User: The target is an ester cyclase from the Terrabacteria group: MPDTELERNKAVVRRMVDEVLNEGRLDAIDELYAPALAAGARRWIAPFRASFPDMHMDVVDLIAEGDKVVGRFTCSGTHLGEWLRDAPTGRRFEKVDEVYIFRLRAGRIIHAWGIEDTLGRLEQLGLR

The starting binder is a nanobody: QVQLQESGGGLVQAGGSLRLSCAASGTDVSNNWNGWYRQAPGKERELVASILGGDKAFYADSVKGRFTISRDNAKNTVYLQMNSLKPEDTAVYYCAVLSARSRRYPGNGLYWGQGTQVTVSS

Predicted complex (target, then binder):
Amino acid sequence: MPDTELERNKAVVRRMVDEVLNEGRLDAIDELYAPALAAGARRWIAPFRASFPDMHMDVVDLIAEGDKVVGRFTCSGTHLGEWLRDAPTGRRFEKVDEVYIFRLRAGRIIHAWGIEDTLGRLEQLGLR
Amino acid sequence: QVQLQESGGGLVQAGGSLRLSCAASGTDVSNNWNGWYRQAPGKERELVASILGGDKAFYADSVKGRFTISRDNAKNTVYLQMNSLKPEDTAVYYCAVLSARSRRYPGNGLYWGQGTQVTVSS
Repeated sequence: MPDTELERNKAVVRRMVDEVLNEGRLDAIDELYAPALAAGARRWIAPFRASFPDMHMDVVDLIAEGDKVVGRFTCSGTHLGEWLRDAPTGRRFEKVDEVYIFRLRAGRIIHAWGIEDTLGRLEQLGLR
Repeated sequence: QVQLQESGGGLVQAGGSLRLSCAASGTDVSNNWNGWYRQAPGKERELVASILGGDKAFYADSVKGRFTISRDNAKNTVYLQMNSLKPEDTAVYYCAVLSARSRRYPGNGLYWGQGTQVTVSS
């Protein structure tokens, strides 16, 4: 039973990556996130997708323990909208590292913390 | 299956105008990012104009005030109006459309046209 829950929790994170981040199905946020977190998730994800509408997140590792999933990801995209007050450059970034720790309850994300290599992304876009 | 076909390029004297067109199929230009890039010989391709959903437009400093991007959703076509052309505008111009994956259009990513030559003589 605990191993089945761990796999279910990893599957929720995979769905968030595939459907919300990669396919842009922002309505799926309401399926995958707890209501209290959903608005915050939209406020983070929607502007990022507006800046990088072709963003693609690859799952490198998913590690589940207890109610947590740790994901190691790489992100690629094209700078097609304003980002951090910089006008779109039309340049690409590739394989920028991101690490997130999600906490889940009843098959929904109830907390997320993470870091991203923003300096690396800026350097690849020629903005640093 | 996204296909973009540019037209409207050609030779023009400095100070003249051209209107580039980009007819799209296999995706909708409405609600998607649309852009015009250019590439002069020996230079990197650069974004010169783009339009994002809600018709917010961005322009490179080198063309601001002279170029206008627009689209006709009914014709599924993106335009670049180029006025007050300078020899420095000489380049191959490429239309680009980001096709977002959806149930109606399964393609995902940035698609390019074949390009149209614009030559501005002094």

Where do they meet?

Reply: Numbering each chain sequentially, the binder's Trp33 and Tyr37 pack against the target's Leu80 and Gly90, respectively, and hydrogen-bond to their backbones. Binder Glu44 forms a salt bridge with target Arg91. Binder Leu47 rests on target Pro88, Thr89 and Gly90, binder Phe58 on Pro88, and binder Leu98 on Pro53 and Asp54. All structures and outcomes here are computed, not measured in an assay.

User: Each variant changes the binder and is compared with the running best. Which way does Ser50His/Lys56Arg/Leu98Val/Leu110Ser shift predicted affinity? Ser50 and Lys56 in CDR2 lack steady contacts. In CDR3, Leu98 meets target Pro53 and Asp54, while Leu110 grazes Asp54 and Thr78.

Reply: Downward, with no reliable pose. Shortening both leucines may remove useful packing, but the four changes cannot be separated.

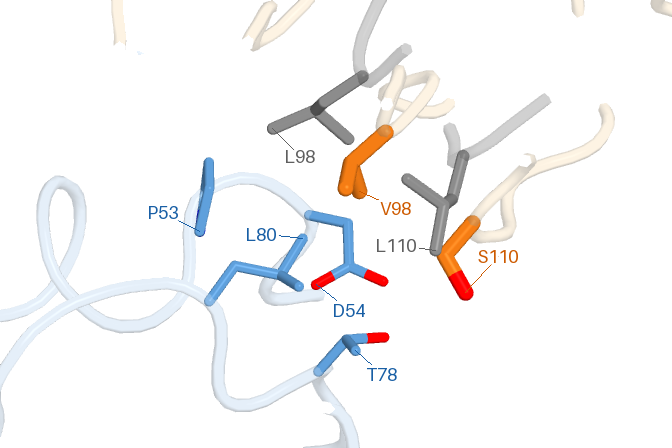
Leu98Val and Leu110Ser near target Pro53, Asp54, Thr78 and Leu80, with old side chains gray, new ones orange and target residues blue. Here and below, any dashes link polar atoms that lie close in one sampled model; the description keeps to bonds found in a majority of the models.

User: Is predicted binding up, down or flat for Asn108Lys? This CDR3 asparagine has no lasting contact.

Reply: Up, making it the running best. Lysine hydrogen-bonds to the backbone of target Asn22 and forms a salt bridge with Glu23, so its reach and positive charge probably help.

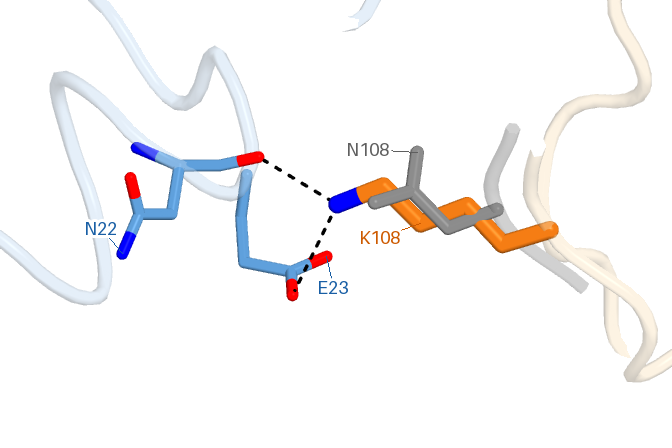
Asn108Lys beside target Asn22 and Glu23.

User: What is the predicted effect of Leu52Asn/Lys108Leu? Leu52 in CDR2 brushes target Ala50 and Leu80, and Lys108 makes those new bonds.

Reply: Positive, and both changes carry forward. The pose shifts, leaving Asn52 without steady contact and Leu108 against target Pro53 and Asp54. Nonpolar packing may outweigh the lost salt bridge, though neither change is isolated.

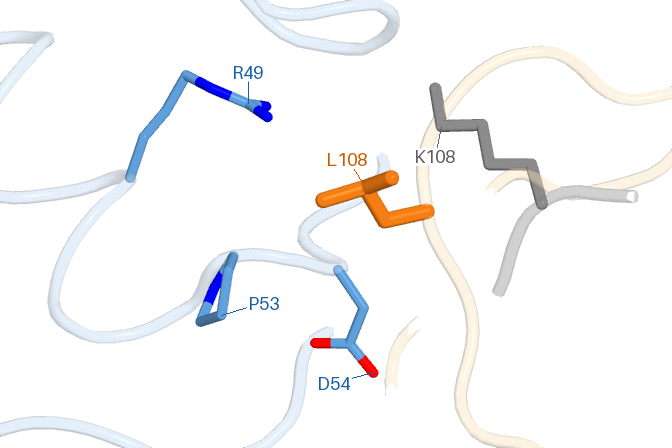
Lys108Leu with target Arg49, Pro53 and Asp54.

User: Where does Leu110Gly send expected affinity? The leucine now lies against target Thr78.

Reply: Sharply downward, and the pose becomes uncertain. Glycine removes the side chain and loosens the backbone, either of which could unsettle this edge of the interface.

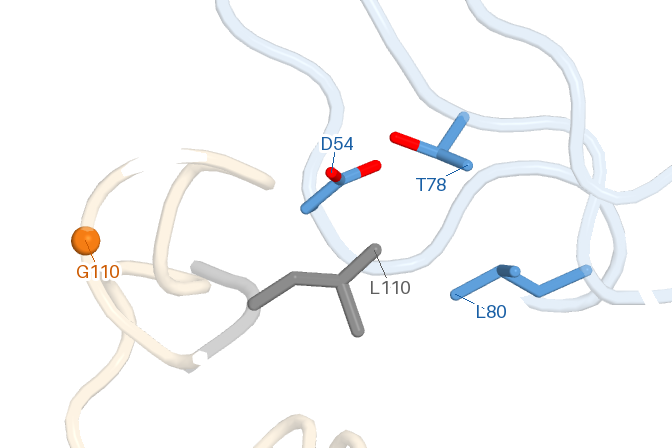
Leu110Gly near target Asp54, Thr78 and Leu80.

User: Up, down or flat for Gly107Arg? This CDR3 glycine skims target Asn22 and Glu23.

Reply: Flat in the prediction, so glycine stays. Arginine packs against target His56 and hydrogen-bonds to it, but these added contacts bring no clear gain.

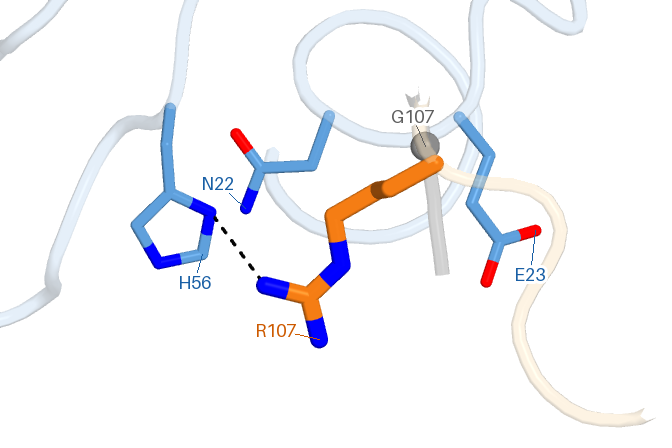
Gly107Arg with target Asn22, Glu23 and His56.

User: What does Phe58Val do to modelled binding? The CDR2 ring covers target Ala87 and Pro88.

Reply: The effect is strongly negative, with no dependable pose. Aromatic rings pack well against proline, and valine is probably too small to substitute.

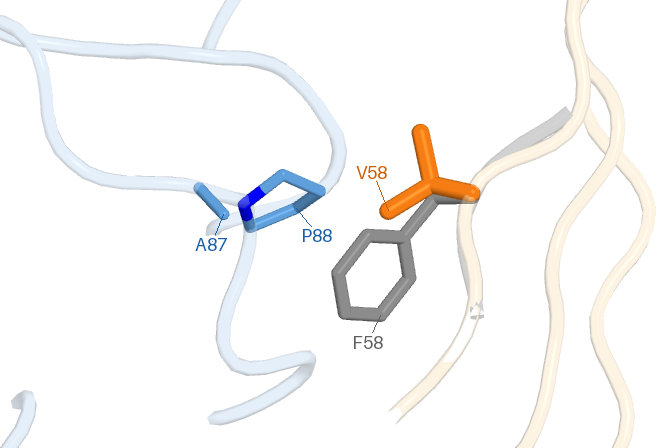
Phe58Val beside target Ala87 and Pro88.

User: Which way does Pro106Tyr move predicted affinity? This CDR3 proline leans on target Glu23.

Reply: Neither way, so proline stays. Tyrosine only grazes target Asn22 and Glu23, suggesting that the proline's packing matters little.

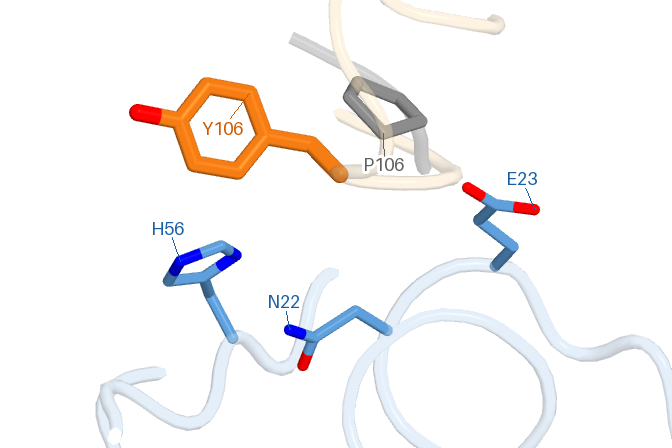
Pro106Tyr near target Asn22, Glu23 and His56.

User: Up, down or flat for Phe58Tyr/Ala100Lys/Ser102Glu/Gly107Arg? Phe58 sits on target Ala87 and Pro88, Gly107 brushes Asn22 and Glu23, and CDR3's Ala100 and Ser102 have no stable contacts.

Reply: Predicted binding is up, and all four join the running best. Tyr58 preserves the ring packing, Arg107 rests on target Glu23, and Lys100 and Glu102 make no steady contact. Arginine's charge may suit that acidic neighbor, but it was neutral alone, so the source of the gain is unclear.

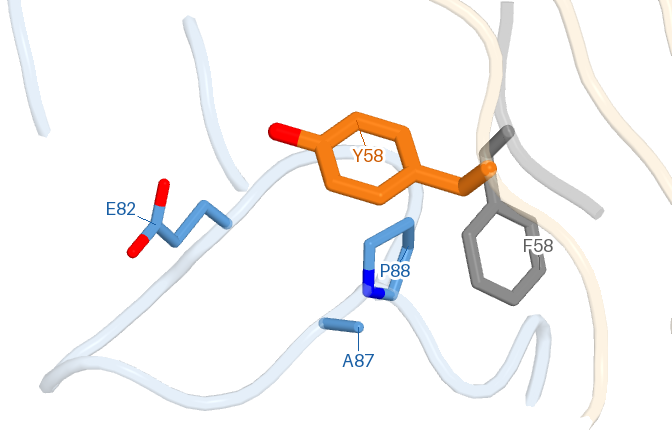
Phe58Tyr with target Glu82, Ala87 and Pro88.

User: The predicted effect of Tyr105Leu? This CDR3 tyrosine packs against target Glu23.

Reply: Neutral, and tyrosine stays. Leucine lies against target His56 instead, perhaps trading one modest contact for another.

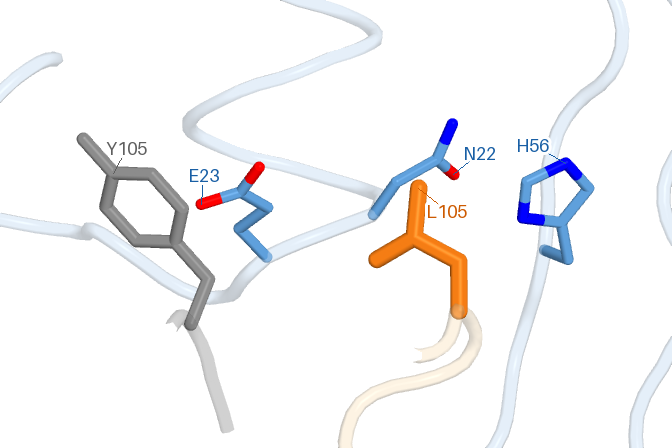
Tyr105Leu near target Asn22, Glu23 and His56.

User: Where does expected affinity go with Tyr58Arg/Tyr105Asn/Arg107Gln/Leu108Asn? Tyr58 covers target Ala87 and Pro88, Tyr105 and Arg107 meet Glu23, and Leu108 meets Pro53.

Reply: Far downward, without a trustworthy pose. Losing the ring at 58 echoes the valine result, and polar Asn108 may suit the target's proline poorly, but any of the four could contribute.

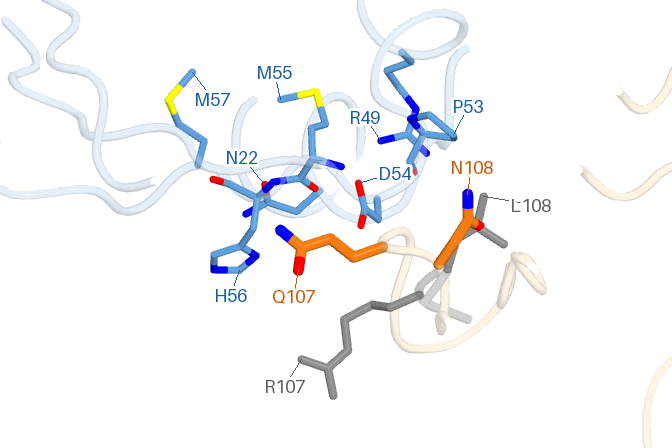
Leu108Asn and Arg107Gln near target Asn22, Arg49, Pro53, Asp54 and His56.

User: Up, down or flat for Trp33Val/Lys56Tyr/Leu108Met/Leu110Ser? Trp33 in CDR1 packs and hydrogen-bonds at target Leu80, Lys56 grazes Glu82, Leu108 meets Pro53, and Leu110 skims Thr78 and Leu80.

Reply: Down steeply in the prediction, with the pose unresolved. Valine lacks tryptophan's broad ring and hydrogen-bond donor, and serine strips nonpolar bulk from 110. Both are plausible causes, though neither is isolated.

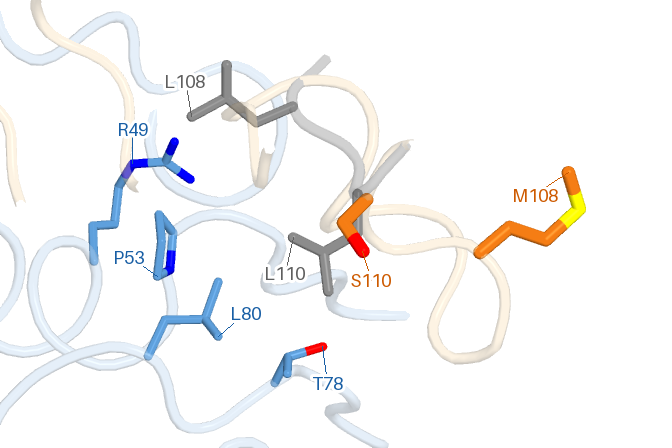
Leu108Met and Leu110Ser with target Arg49, Pro53, Thr78 and Leu80.

User: What is the modelled effect of Leu98Trp? The leucine now touches target Pro53 and Leu80.

Reply: Very negative, and no convincing pose emerges. Tryptophan is likely too bulky for the space between them.

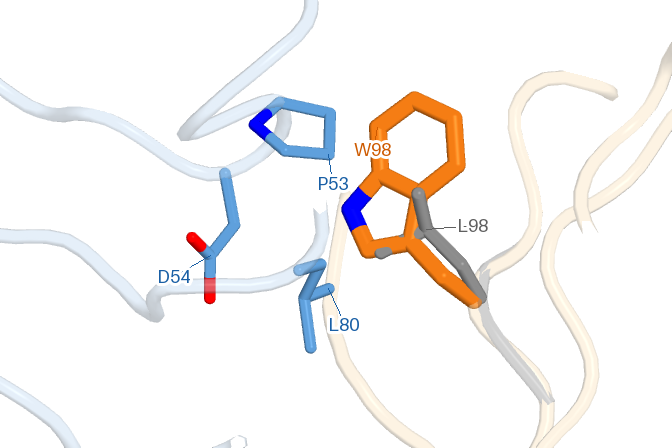
Leu98Trp beside target Pro53, Asp54 and Leu80.

User: Which direction does predicted affinity take with Trp33Leu/Tyr105Phe/Arg107Pro/Leu110Lys? Trp33 holds target Leu80, Tyr105 and Arg107 rest on Glu23, and Leu110 brushes Thr78 and Leu80.

Reply: Steeply downward, with no reliable placement. Leucine cannot supply Trp33's side-chain hydrogen bond, lysine puts charge near target Leu80, and proline may distort CDR3. Their shares are unknown.

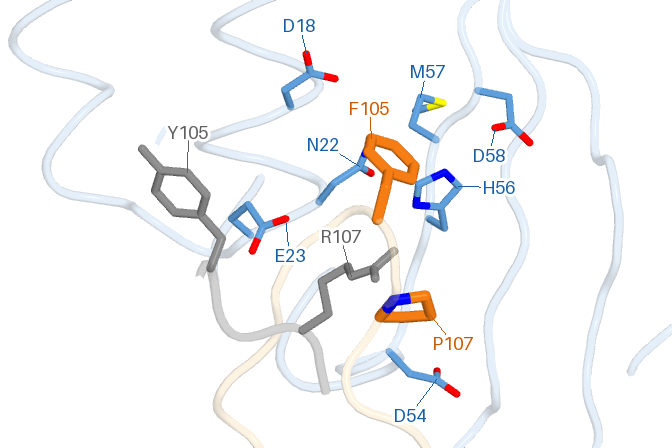
Tyr105Phe and Arg107Pro near target Asp18, Asn22, Glu23, Asp54 and His56.

User: Up, down or flat for Asp28Thr/Asn34Ala/Tyr105Pro/Pro106Gly? Tyr105 contacts target Glu23, while Pro106 and CDR1's Asp28 and Asn34 currently lack steady contacts.

Reply: Up, as predicted binding goes, giving a new running best. Thr28, Ala34 and Pro105 have no lasting contacts, and Gly106 skims target Asn22, Glu23 and Gly24. The binder's Arg107 gains packing on Asn22 and a hydrogen bond to His56. A reshaped loop may position it better, though the CDR1 changes could also matter.

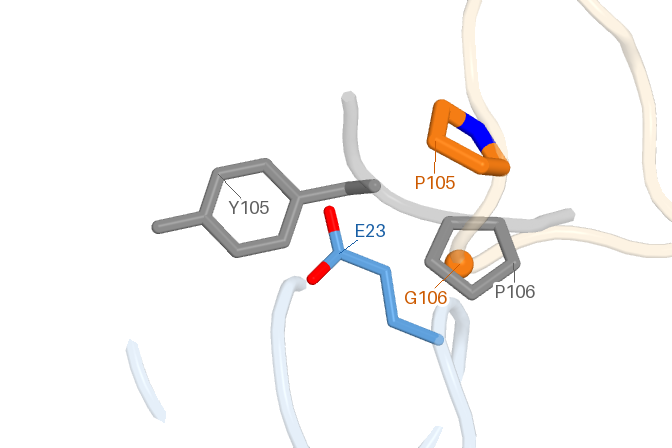
Pro106Gly and Tyr105Pro beside target Glu23.

User: The expected effect of Leu98Met? Leucine still spans target Pro53 and Leu80.

Reply: Negative, so leucine stays. Methionine keeps target Pro53 but exchanges Leu80 for Asp54. Its flexible, unbranched chain probably fills this nonpolar space less well.

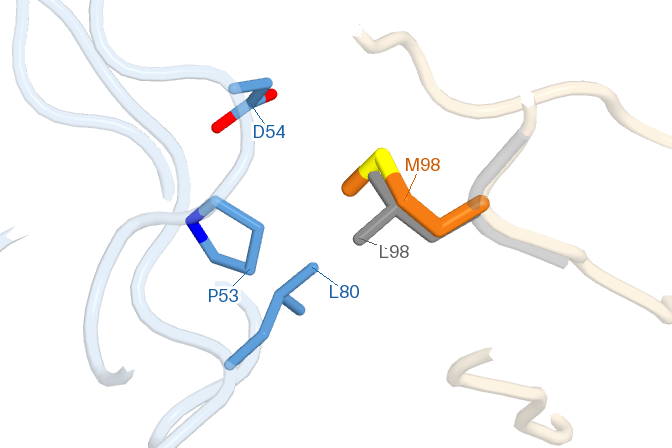
Leu98Met with target Pro53, Asp54 and Leu80.

User: Which design is best overall?

Reply: The one that adds Asp28Thr/Asn34Ala/Tyr105Pro/Pro106Gly to the earlier gains. It is predicted to bind far better than the start, with a confidently modelled interface: QVQLQESGGGLVQAGGSLRLSCAASGTTVSNNWAGWYRQAPGKERELVASINGGDKAYYADSVKGRFTISRDNAKNTVYLQMNSLKPEDTAVYYCAVLSKRERRPGRLGLYWGQGTQVTVSS

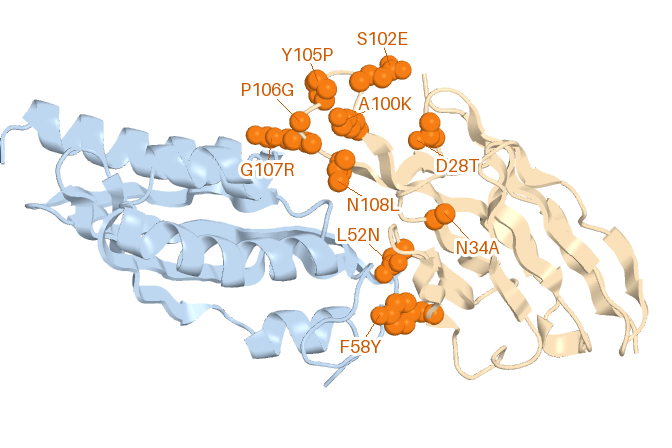
The whole final complex, with the target pale blue, the binder pale orange and side chains that differ from the start as orange spheres.

User: What does this target want from a binder?

Reply: The predictions favor nonpolar packing around the target's Pro53 and Leu80, supplied by binder leucines at 98, 108 and 110, and an aromatic ring at binder 58 over target Ala87 and Pro88. They favor keeping Trp33, with its hydrogen bond to the target's Leu80 backbone, although it is only ever replaced alongside other changes.

Binder Tyr37, Glu44 and Leu47 hold the target's Thr89 to Arg91 stretch in the final model, but no variant tests them. Binder Arg107 reaches the polar patch of target Asn22, Glu23 and His56, with any benefit apparently depending on its surroundings. Positions 105 and 106 tolerate varied side chains.

The predictions argue against tryptophan or methionine at binder 98, losing the ring at 58, and glycine at 110. With less certainty, they also disfavor polar residues at 110 and smaller ones at 33.